# A nanobody against a Cyclobacteriaceae response regulator receiver domain

The target was a response regulator receiver domain-containing protein from Cyclobacteriaceae.

Target sequence: MWQLKDNYKHMKVFLIDDQKITNVLNRKYLSMIREDLEIFDFDDPELAMAALETERPELIFLDLNMPIVSGWDILTFMRKRKIEIPVIILTSSNSLQDREKANLFHNVFSFQLKPLTKNGFNDLLQGYYLLDDSSTARKKTG

Starting nanobody, numbered sequentially along the chain: QVQLVESGGGLVQAGGSLRLSCAASGSSISIYNVGWYRQAPGKQRELVAAIFVGRPASYADSVKGRFTLSRDNAKNTVYLQMNSLKPEDTAVYYCNVFDGGDYWGQGTQVTVSS

Folding the sequences together gives this model.
Amino acid sequence: MWQLKDNYKHMKVFLIDDQKITNVLNRKYLSMIREDLEIFDFDDPELAMAALETERPELIFLDLNMPIVSGWDILTFMRKRKIEIPVIILTSSNSLQDREKANLFHNVFSFQLKPLTKNGFNDLLQGYYLLDDSSTARKKTG
Amino acid sequence: QVQLVESGGGLVQAGGSLRLSCAASGSSISIYNVGWYRQAPGKQRELVAAIFVGRPASYADSVKGRFTLSRDNAKNTVYLQMNSLKPEDTAVYYCNVFDGGDYWGQGTQVTVSS
């Protein structure tokens, strides 16, 4: 019982969006839902990619439309490095082409329009917990 | 621009069954992640079942083994089969996509009498 809750205690989450104000708002909403989240903000996608290998987040919220290094470039980098961390795309793009392209990345489990409300973040976290809990390989890990 | 309409709710005795439907229009349901949620009076909306593209359905512990979520792409519809219903399953049930919108339909009322 105690260990099951500890598996999500101090869960590391990356927020990757070149707009600092977006990262501030999203961190606020996530913190209101779960005070124990360990949230890492990145407004520089190259710093985010470097941190993926050292911090090993459990969930990534990823903007697609960033100058120079796009969210697609980060997804491609992750695929080449076999980094299979779950990704929620959080973007201003409502294109069906982008949704279909996102579904080709096996570690993307959701495509969301920003801005996301607090309730929107709560729904996504519940969805992540359901998906993660139903895996037969899922263990109580810390 | 997918639009979803819930139906199939009603009054049922404990131990009974209902099948809820989530009919999609405006786009194919096959490219969306879909969740069934419920909200009882005075409580927060909770996700009870979800089906993600390319993955099997997942369920909250409170409904696991009793509820079955399925997708029928030919009818552009997602179903929630609810068996062995309990009074605590009483709620308004909603379907929605995990696609960045905060739009919710009117839902469909499920009432389980003891």
């Amino acid at each position: 019982m105690w260990q099951l809750k500890d598996n999500y205690k101090h869960m590391k989450v990356f927020l990757i969006d070149d707009q600092k104000i977006t990262n501030v708002l999203n961190r606020k909403y996530l913190s209101m839902i779960r005070e124990d989240l360990e949230i890492f903000d990145f407004d520089d996608p190259e710093l985010a990619m470097a941190a993926l290998e050292t911090e090993r987040p459990e969930l990534i919220f990823l903007d697609l439309n960033m100058p120079i290094v796009s969210g697609w470039d980060i997804l491609t980098f992750m695929r080449k490095r076999k980094i299979e961390i779950p990704v929620i795309i959080l973007t201003s793009s409502n294109s069906l082409q982008d949704r279909e392209k996102a579904n080709l990345f096996h570690n993307v489990f959701s495509f969301q329009l920003k801005p996301l409300t607090k309730n929107g973040f709560n729904d996504l976290l519940q969805g992540y917990y359901l998906l993660d809990d139903s895996s037969t390989a899922r263990k109580k890990t810390g | 621009q997918v639009q979803l309409v819930e139906s199939g709710g009603g009054l049922v005795q404990a131990g009974g069954s209902l099948r809820l439907s989530c009919a999609a229009s405006g786009s194919s349901i096959s490219i969306y992640n879909v969740g069934w949620y419920r909200q009882a009076p005075g409580k927060q909306r909770e996700l009870v079942a979800a089906i993600f593209v390319g993955r099997p359905a997942s369920y909250a512990d409170s409904v696991k083994g009793r509820f079955t979520l399925s997708r029928d792409n030919a009818k552009n519809t997602v179903y929630l089969q609810m068996n062995s219903l309990k009074p605590e399953d009483t709620a308004v049930y909603y379907c929605n996509v995990f696609d960045g919108g905060d739009y919710w339909g009117q839902g469909t009322q499920v009432t389980v009498s003891s």

All structures and outcomes here were predicted by a model rather than measured, and real binding may differ.

## CDR2 and the target helix around L130

The first step made the replacements Y32F/S58R/G101E in the nanobody, and predicted binding was far weaker. S58 had rested against target L130, while Y32 only brushed target R99 and G101 had no steady partner. The variant could not be placed with confidence, so its contacts were unknown. A long, charged arginine may have been a poor neighbor for the leucine, but the other replacements could also have contributed.

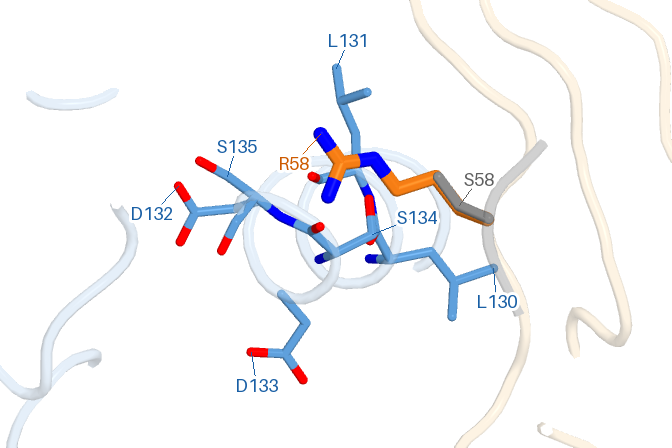
S58R overlaid on the earlier pose, with the old side chain in gray, the new one in orange and target residues L130 to S135 in blue. In every panel, a dashed line is a polar contact in that particular model; the text counts only contacts that most of the models share.

With F52Y/S58Y/Y59K, again made from the starting design, predicted affinity was lower. F52 had packed against target F109 and G127, where the lack of a glycine side chain lets a ring approach the helix closely, and Y59 had grazed target L130. No reliable pose emerged. An added hydroxyl at 52 could have been costly to bury, and a tyrosine at 58 may have needed more room than the helix allowed.

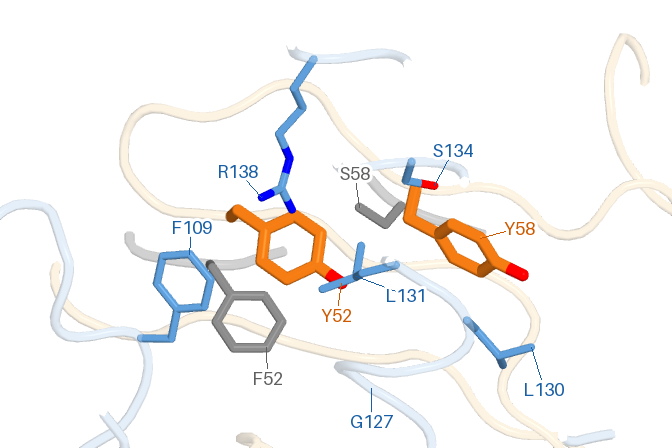
F52Y and S58Y, shown with target F109, G127, L130 and L131.

## The salt bridge to R99 and the surface around F109

The modelled interface deteriorated sharply with R55A/D99R. Binder R55 had donated a hydrogen bond to the backbone of target H106, and binder D99 had formed a salt bridge with target R99. Alanine cannot make that hydrogen bond, and the charge reversal would set two arginines face to face. Either could explain why the variant found no convincing position.

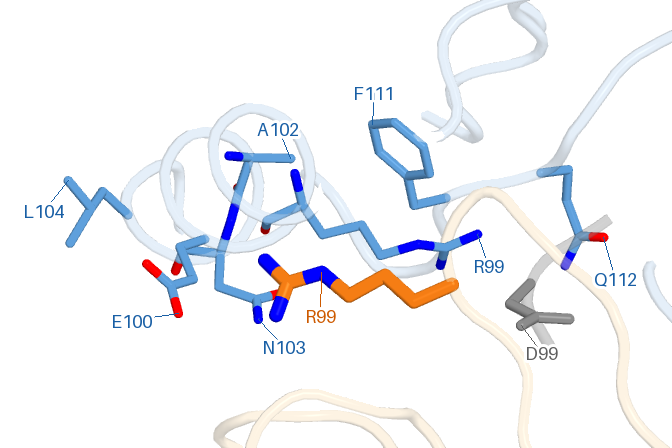
Binder D99R overlaid on the earlier pose, with target R99, N103, F111 and Q112.

Next came A50W/V53H, which was predicted to bind much more weakly. Both original side chains had made only glancing contact, A50 with target L130 and V53 with target N103. The variant's placement was uncertain. A light contact need not mean that there is an empty pocket, and the tryptophan in particular may have been too large for the gap.

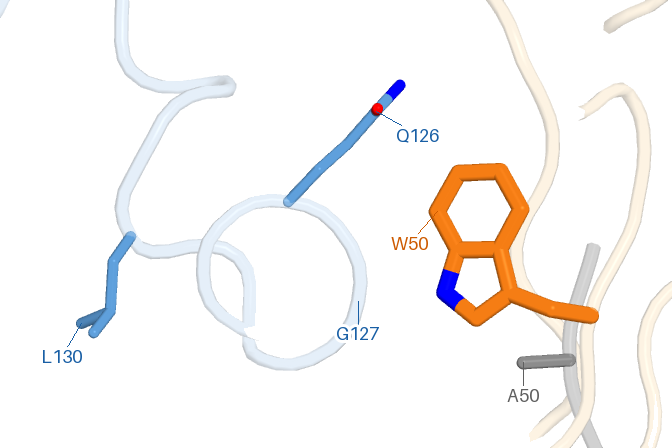
A50W, shown with target Q126, G127 and L130.

After N33V/D99N, predicted affinity decreased steeply. N33 in CDR1 had lain just within reach of target F109 and S110, and valine removed its side-chain hydrogen-bonding ability. Asparagine at 99 kept roughly the shape of aspartate but lost the charge that paired with target R99. This suggested that the charge mattered, although the two replacements could not be separated and there was no trustworthy pose to inspect.

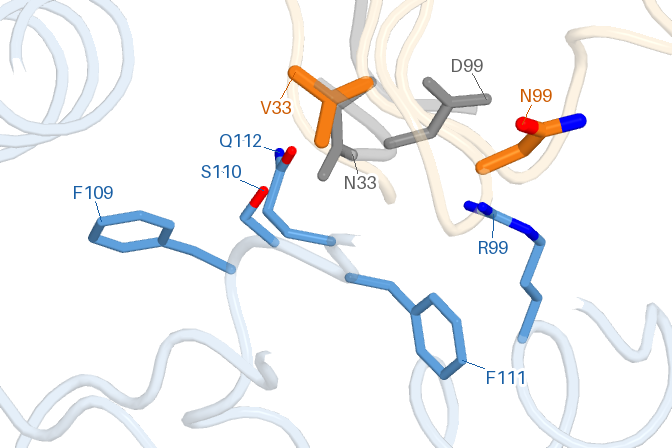
D99N and N33V overlaid on the earlier pose, with target R99 and F109 to Q112.

Y32H/F52L/F98V gave much weaker predicted binding. F98 in CDR3 had leaned on target L124 and made a backbone hydrogen bond with target Q112, while F52 covered target F109 and G127. Leucine and valine are hydrophobic too, but they lack the broad, flat face of a ring. The complex became poorly defined, plausibly because of lost packing, with the effect of histidine at 32 unknown.

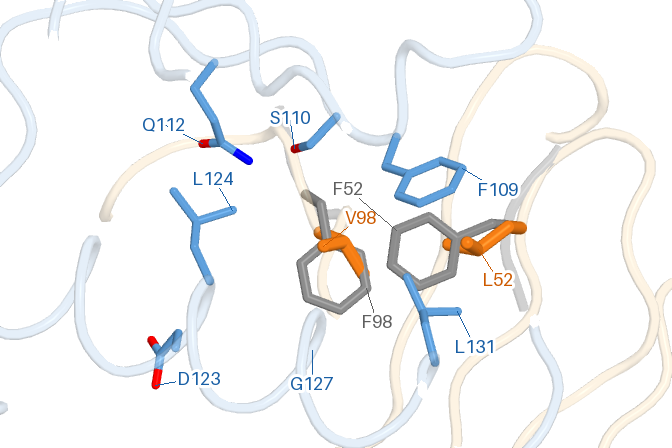
F98V and F52L, shown with target F109, Q112, L124 and G127.

For I31N/F52I/F98T, predicted affinity was far lower. I31 had only skimmed target L96, so the loss of the two phenylalanines seemed the likelier cause. Isoleucine and threonine branch close to the backbone and probably could not cover target F109 and L124 as the rings had. There was no dependable pose against which to check this.

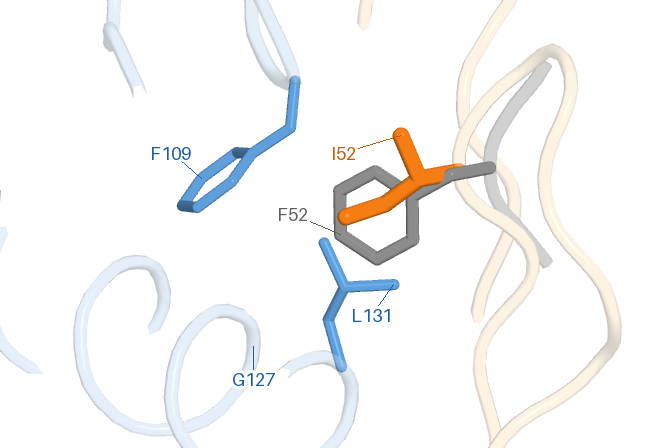
F52I overlaid on the earlier pose, with target F109, G127 and L131.

The pair N33F/A50S made the modelled interface deteriorate greatly. N33 had lightly touched target F109 and S110, as A50 had target L130, and the new contacts could not be established. Placing one aromatic ring near another does not guarantee stacking. The phenylalanine may have crowded the site, or the serine hydroxyl may have been ill suited to a spot beside leucine.

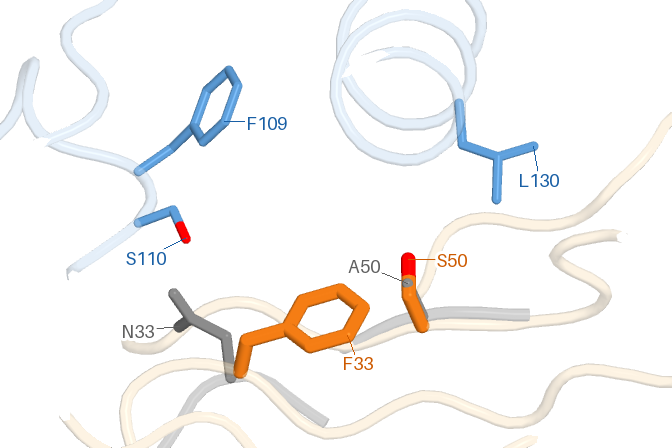
N33F and A50S overlaid on the earlier pose, with target F109, S110 and L130.

## Binder position 58 and the target's L130 and L131

The F52L/R55K/S58D variant was predicted to bind far more weakly. It altered three CDR2 contacts together: the ring on target F109, the hydrogen bond to target H106 and the serine against target L130. Its binding mode was unresolved. Aspartate at 58 would bring a negative charge to a stretch of the target bearing two leucines followed by D132 and D133, which is one possible reason for the loss.

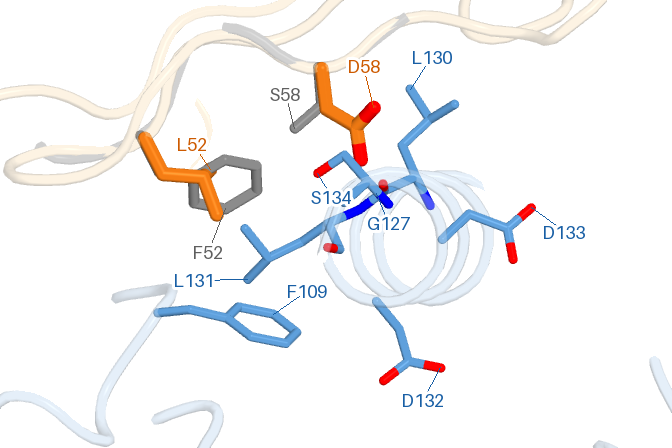
F52L and S58D overlaid on the earlier pose, with target F109, G127 and L130 to S134.

Y32H/S58I/G100S lowered predicted affinity by a wide margin, and the starting design remained the best design so far. Y32 and G100 had made only marginal contacts, with target R99 and L116 respectively, whereas S58 sat directly against target L130. Isoleucine looks like a natural partner for leucine, yet the variant could not be positioned reliably. Size may have mattered more than hydrophobicity at 58.

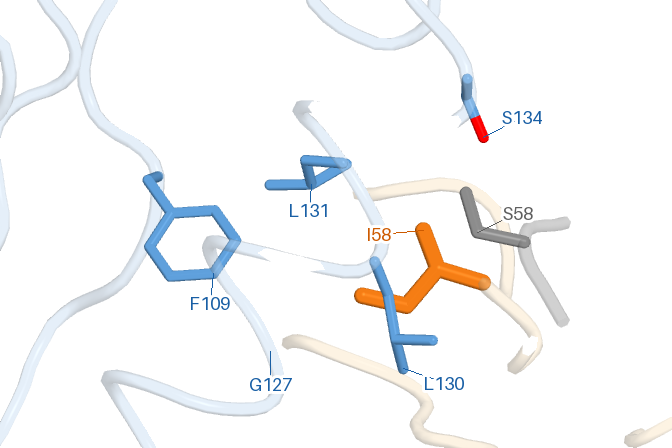
S58I, shown with target G127, L130, L131 and S134.

With S58G/G100S, predicted binding was stronger, and this became the best design so far. G58 only brushed target L130 and L131, while S100 made light contacts with target Q112, L113, P115 and L116. Elsewhere, R55 stopped packing against target L131, and binder D61 no longer lay close to the like charge of target D133. Relief of that repulsion may have helped. Because G100S was also present in the previous step, the loss there probably involved Y32H or S58I.

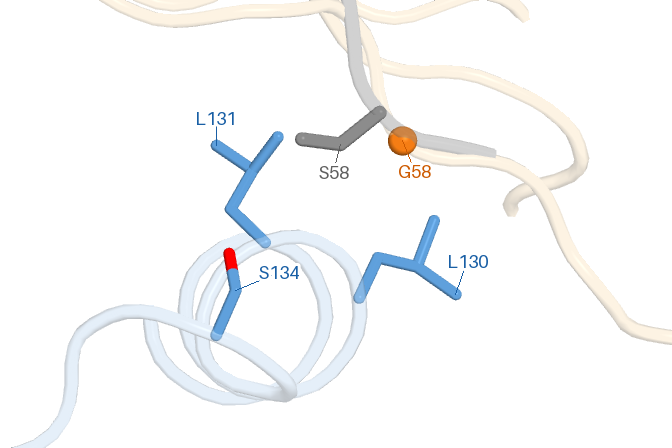
S58G, shown with target L130, L131 and S134.

On this new background, V53F/G58D/Y59F caused a large decrease in predicted affinity. V53 had by now settled against target N103, while G58 and Y59 lay at the fringe of target L130. The variant had no well-defined pose. Phenylalanine may have overfilled the valine's space, and the result also fitted a pattern at 58, where every side chain larger than serine had been part of a losing variant.

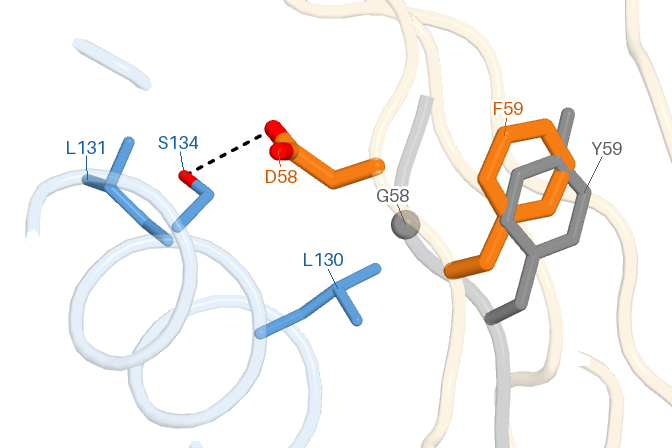
G58D and Y59F, shown with target L130, L131 and S134.

## Binder position 55 and CDR3 along the target strand

Predicted binding became much weaker with I31D/R55K. In the best design so far, R55 had hydrogen-bonded to the backbone of target H106 and lain against target F109, but the lysine kept neither contact and merely grazed target L131. D31 lost the light contacts that isoleucine had made with target L96, R99 and N103, and binder Y32 no longer rested on target R99. CDR1 and CDR2 had both loosened, which probably accounted for the drop.

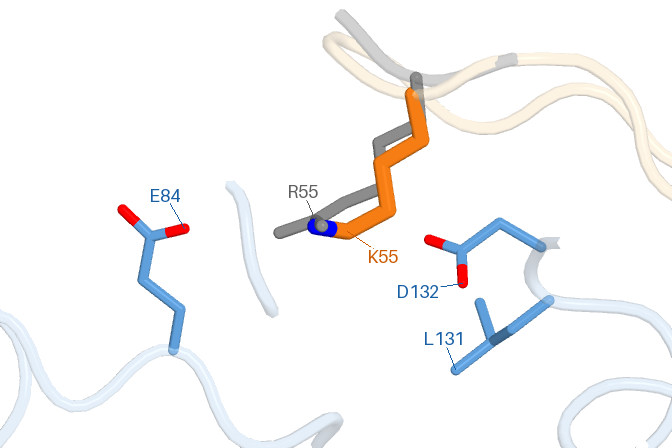
R55K with the old binder overlaid on the new pose, alongside target E84, L131 and D132.

R55K/Y59R/D102S, also made from the S58G/G100S design, was predicted to bind far more tightly and was carried forward. K55 gave up arginine's contacts with target H106 and F109 and packed against target L131. R59 lightly touched target L130 and D133, bringing a positive charge near an acidic residue, and S102 lost the hydrogen bond and packing that aspartate had made with target T117.

The pose also shifted. F52 gained packing against target L130, F98 reached target F109, and P56 formed a backbone hydrogen bond with target S134. In exchange, N33 lost a hydrogen bond to target S110, and Y37 and F98 came off target D123. The gain seemed to reflect this reseating, which could not be assigned to any one replacement. R55K, after all, had also appeared in two much poorer variants.

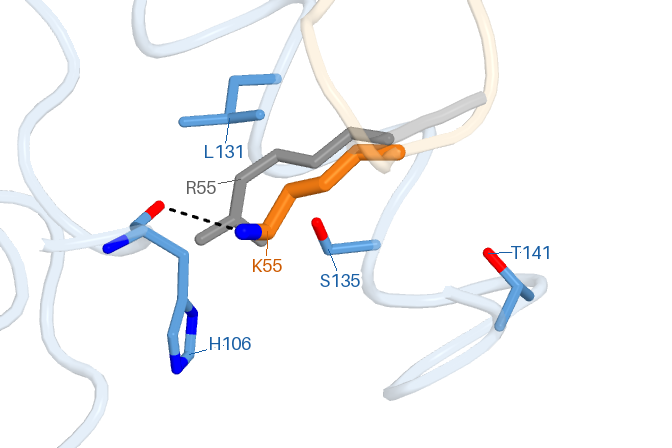
R55K with the old binder overlaid on the new pose, alongside target H106, L131, S135 and T141.

R59Y/S100G restored two starting residues, and predicted affinity decreased, so both reversions were dropped. In the best design so far, S100 had packed against target Q112 and L113 and hydrogen-bonded to Q112 and the backbone of L113. Glycine lost all of this, keeping only the main-chain hydrogen bond with target F111. Y59 made the same faint contacts as arginine, but binder D61 was again close to target D133. Both the missing serine and the renewed repulsion could have contributed.

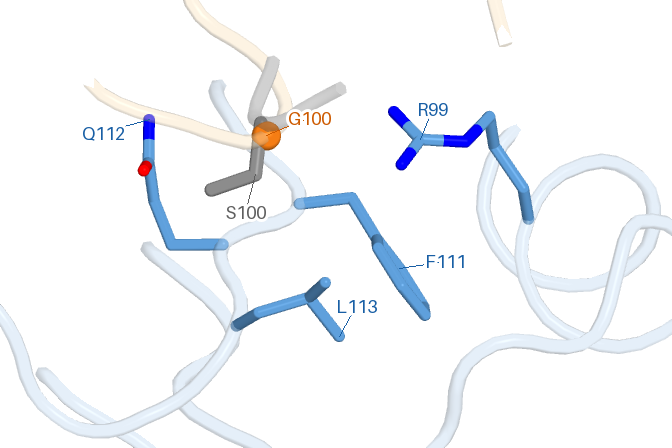
S100G, shown with target R99, F111, Q112 and L113.

## The interface as a whole

The best design overall carried R55K/S58G/Y59R/G100S/D102S. Its predicted binding was far stronger than that of the starting design, although the modelled interface was only moderately confident.

Final sequence: QVQLVESGGGLVQAGGSLRLSCAASGSSISIYNVGWYRQAPGKQRELVAAIFVGKPAGRADSVKGRFTLSRDNAKNTVYLQMNSLKPEDTAVYYCNVFDSGSYWGQGTQVTVSS

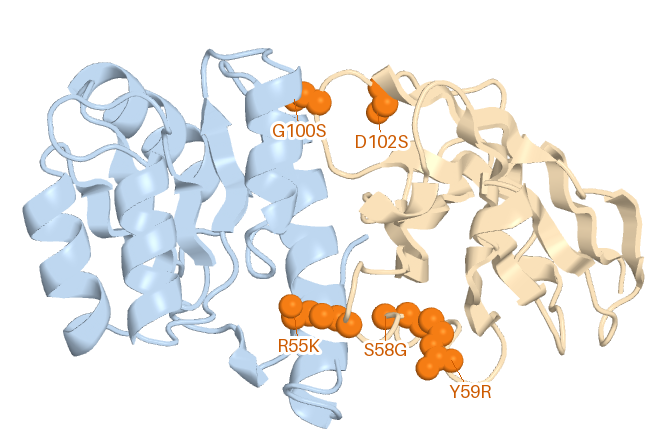
The whole final complex, with the target in pale blue, the binder in pale orange and side chains that differ from the start as orange spheres.

The predictions favored a binder that covered the target's hydrophobic patch of F109, G127, L130 and L131. Phenylalanines at binder positions 52 and 98 did much of this, flanked by L47 against target Q126 and L130 and by K55 against target L131. Along the target strand, they favored polar partners: an aspartate at 99 to pair with target R99, and a serine at 100 to hydrogen-bond with target Q112 and L113. N33 bonded to the backbone of target F109, while at the helix end P56 bonded to target S134 and framework K64 formed a salt bridge with target D133.

The predictions went against variants with smaller aliphatic or polar side chains in place of the two phenylalanines, without the negative charge at 99, or with added bulk at 33, 50, 53 or 58. They favored glycine at 58 and keeping acidic side chains away from target D133. Since every step combined replacements, these preferences were inferred from patterns across variants, and a different pose could change them.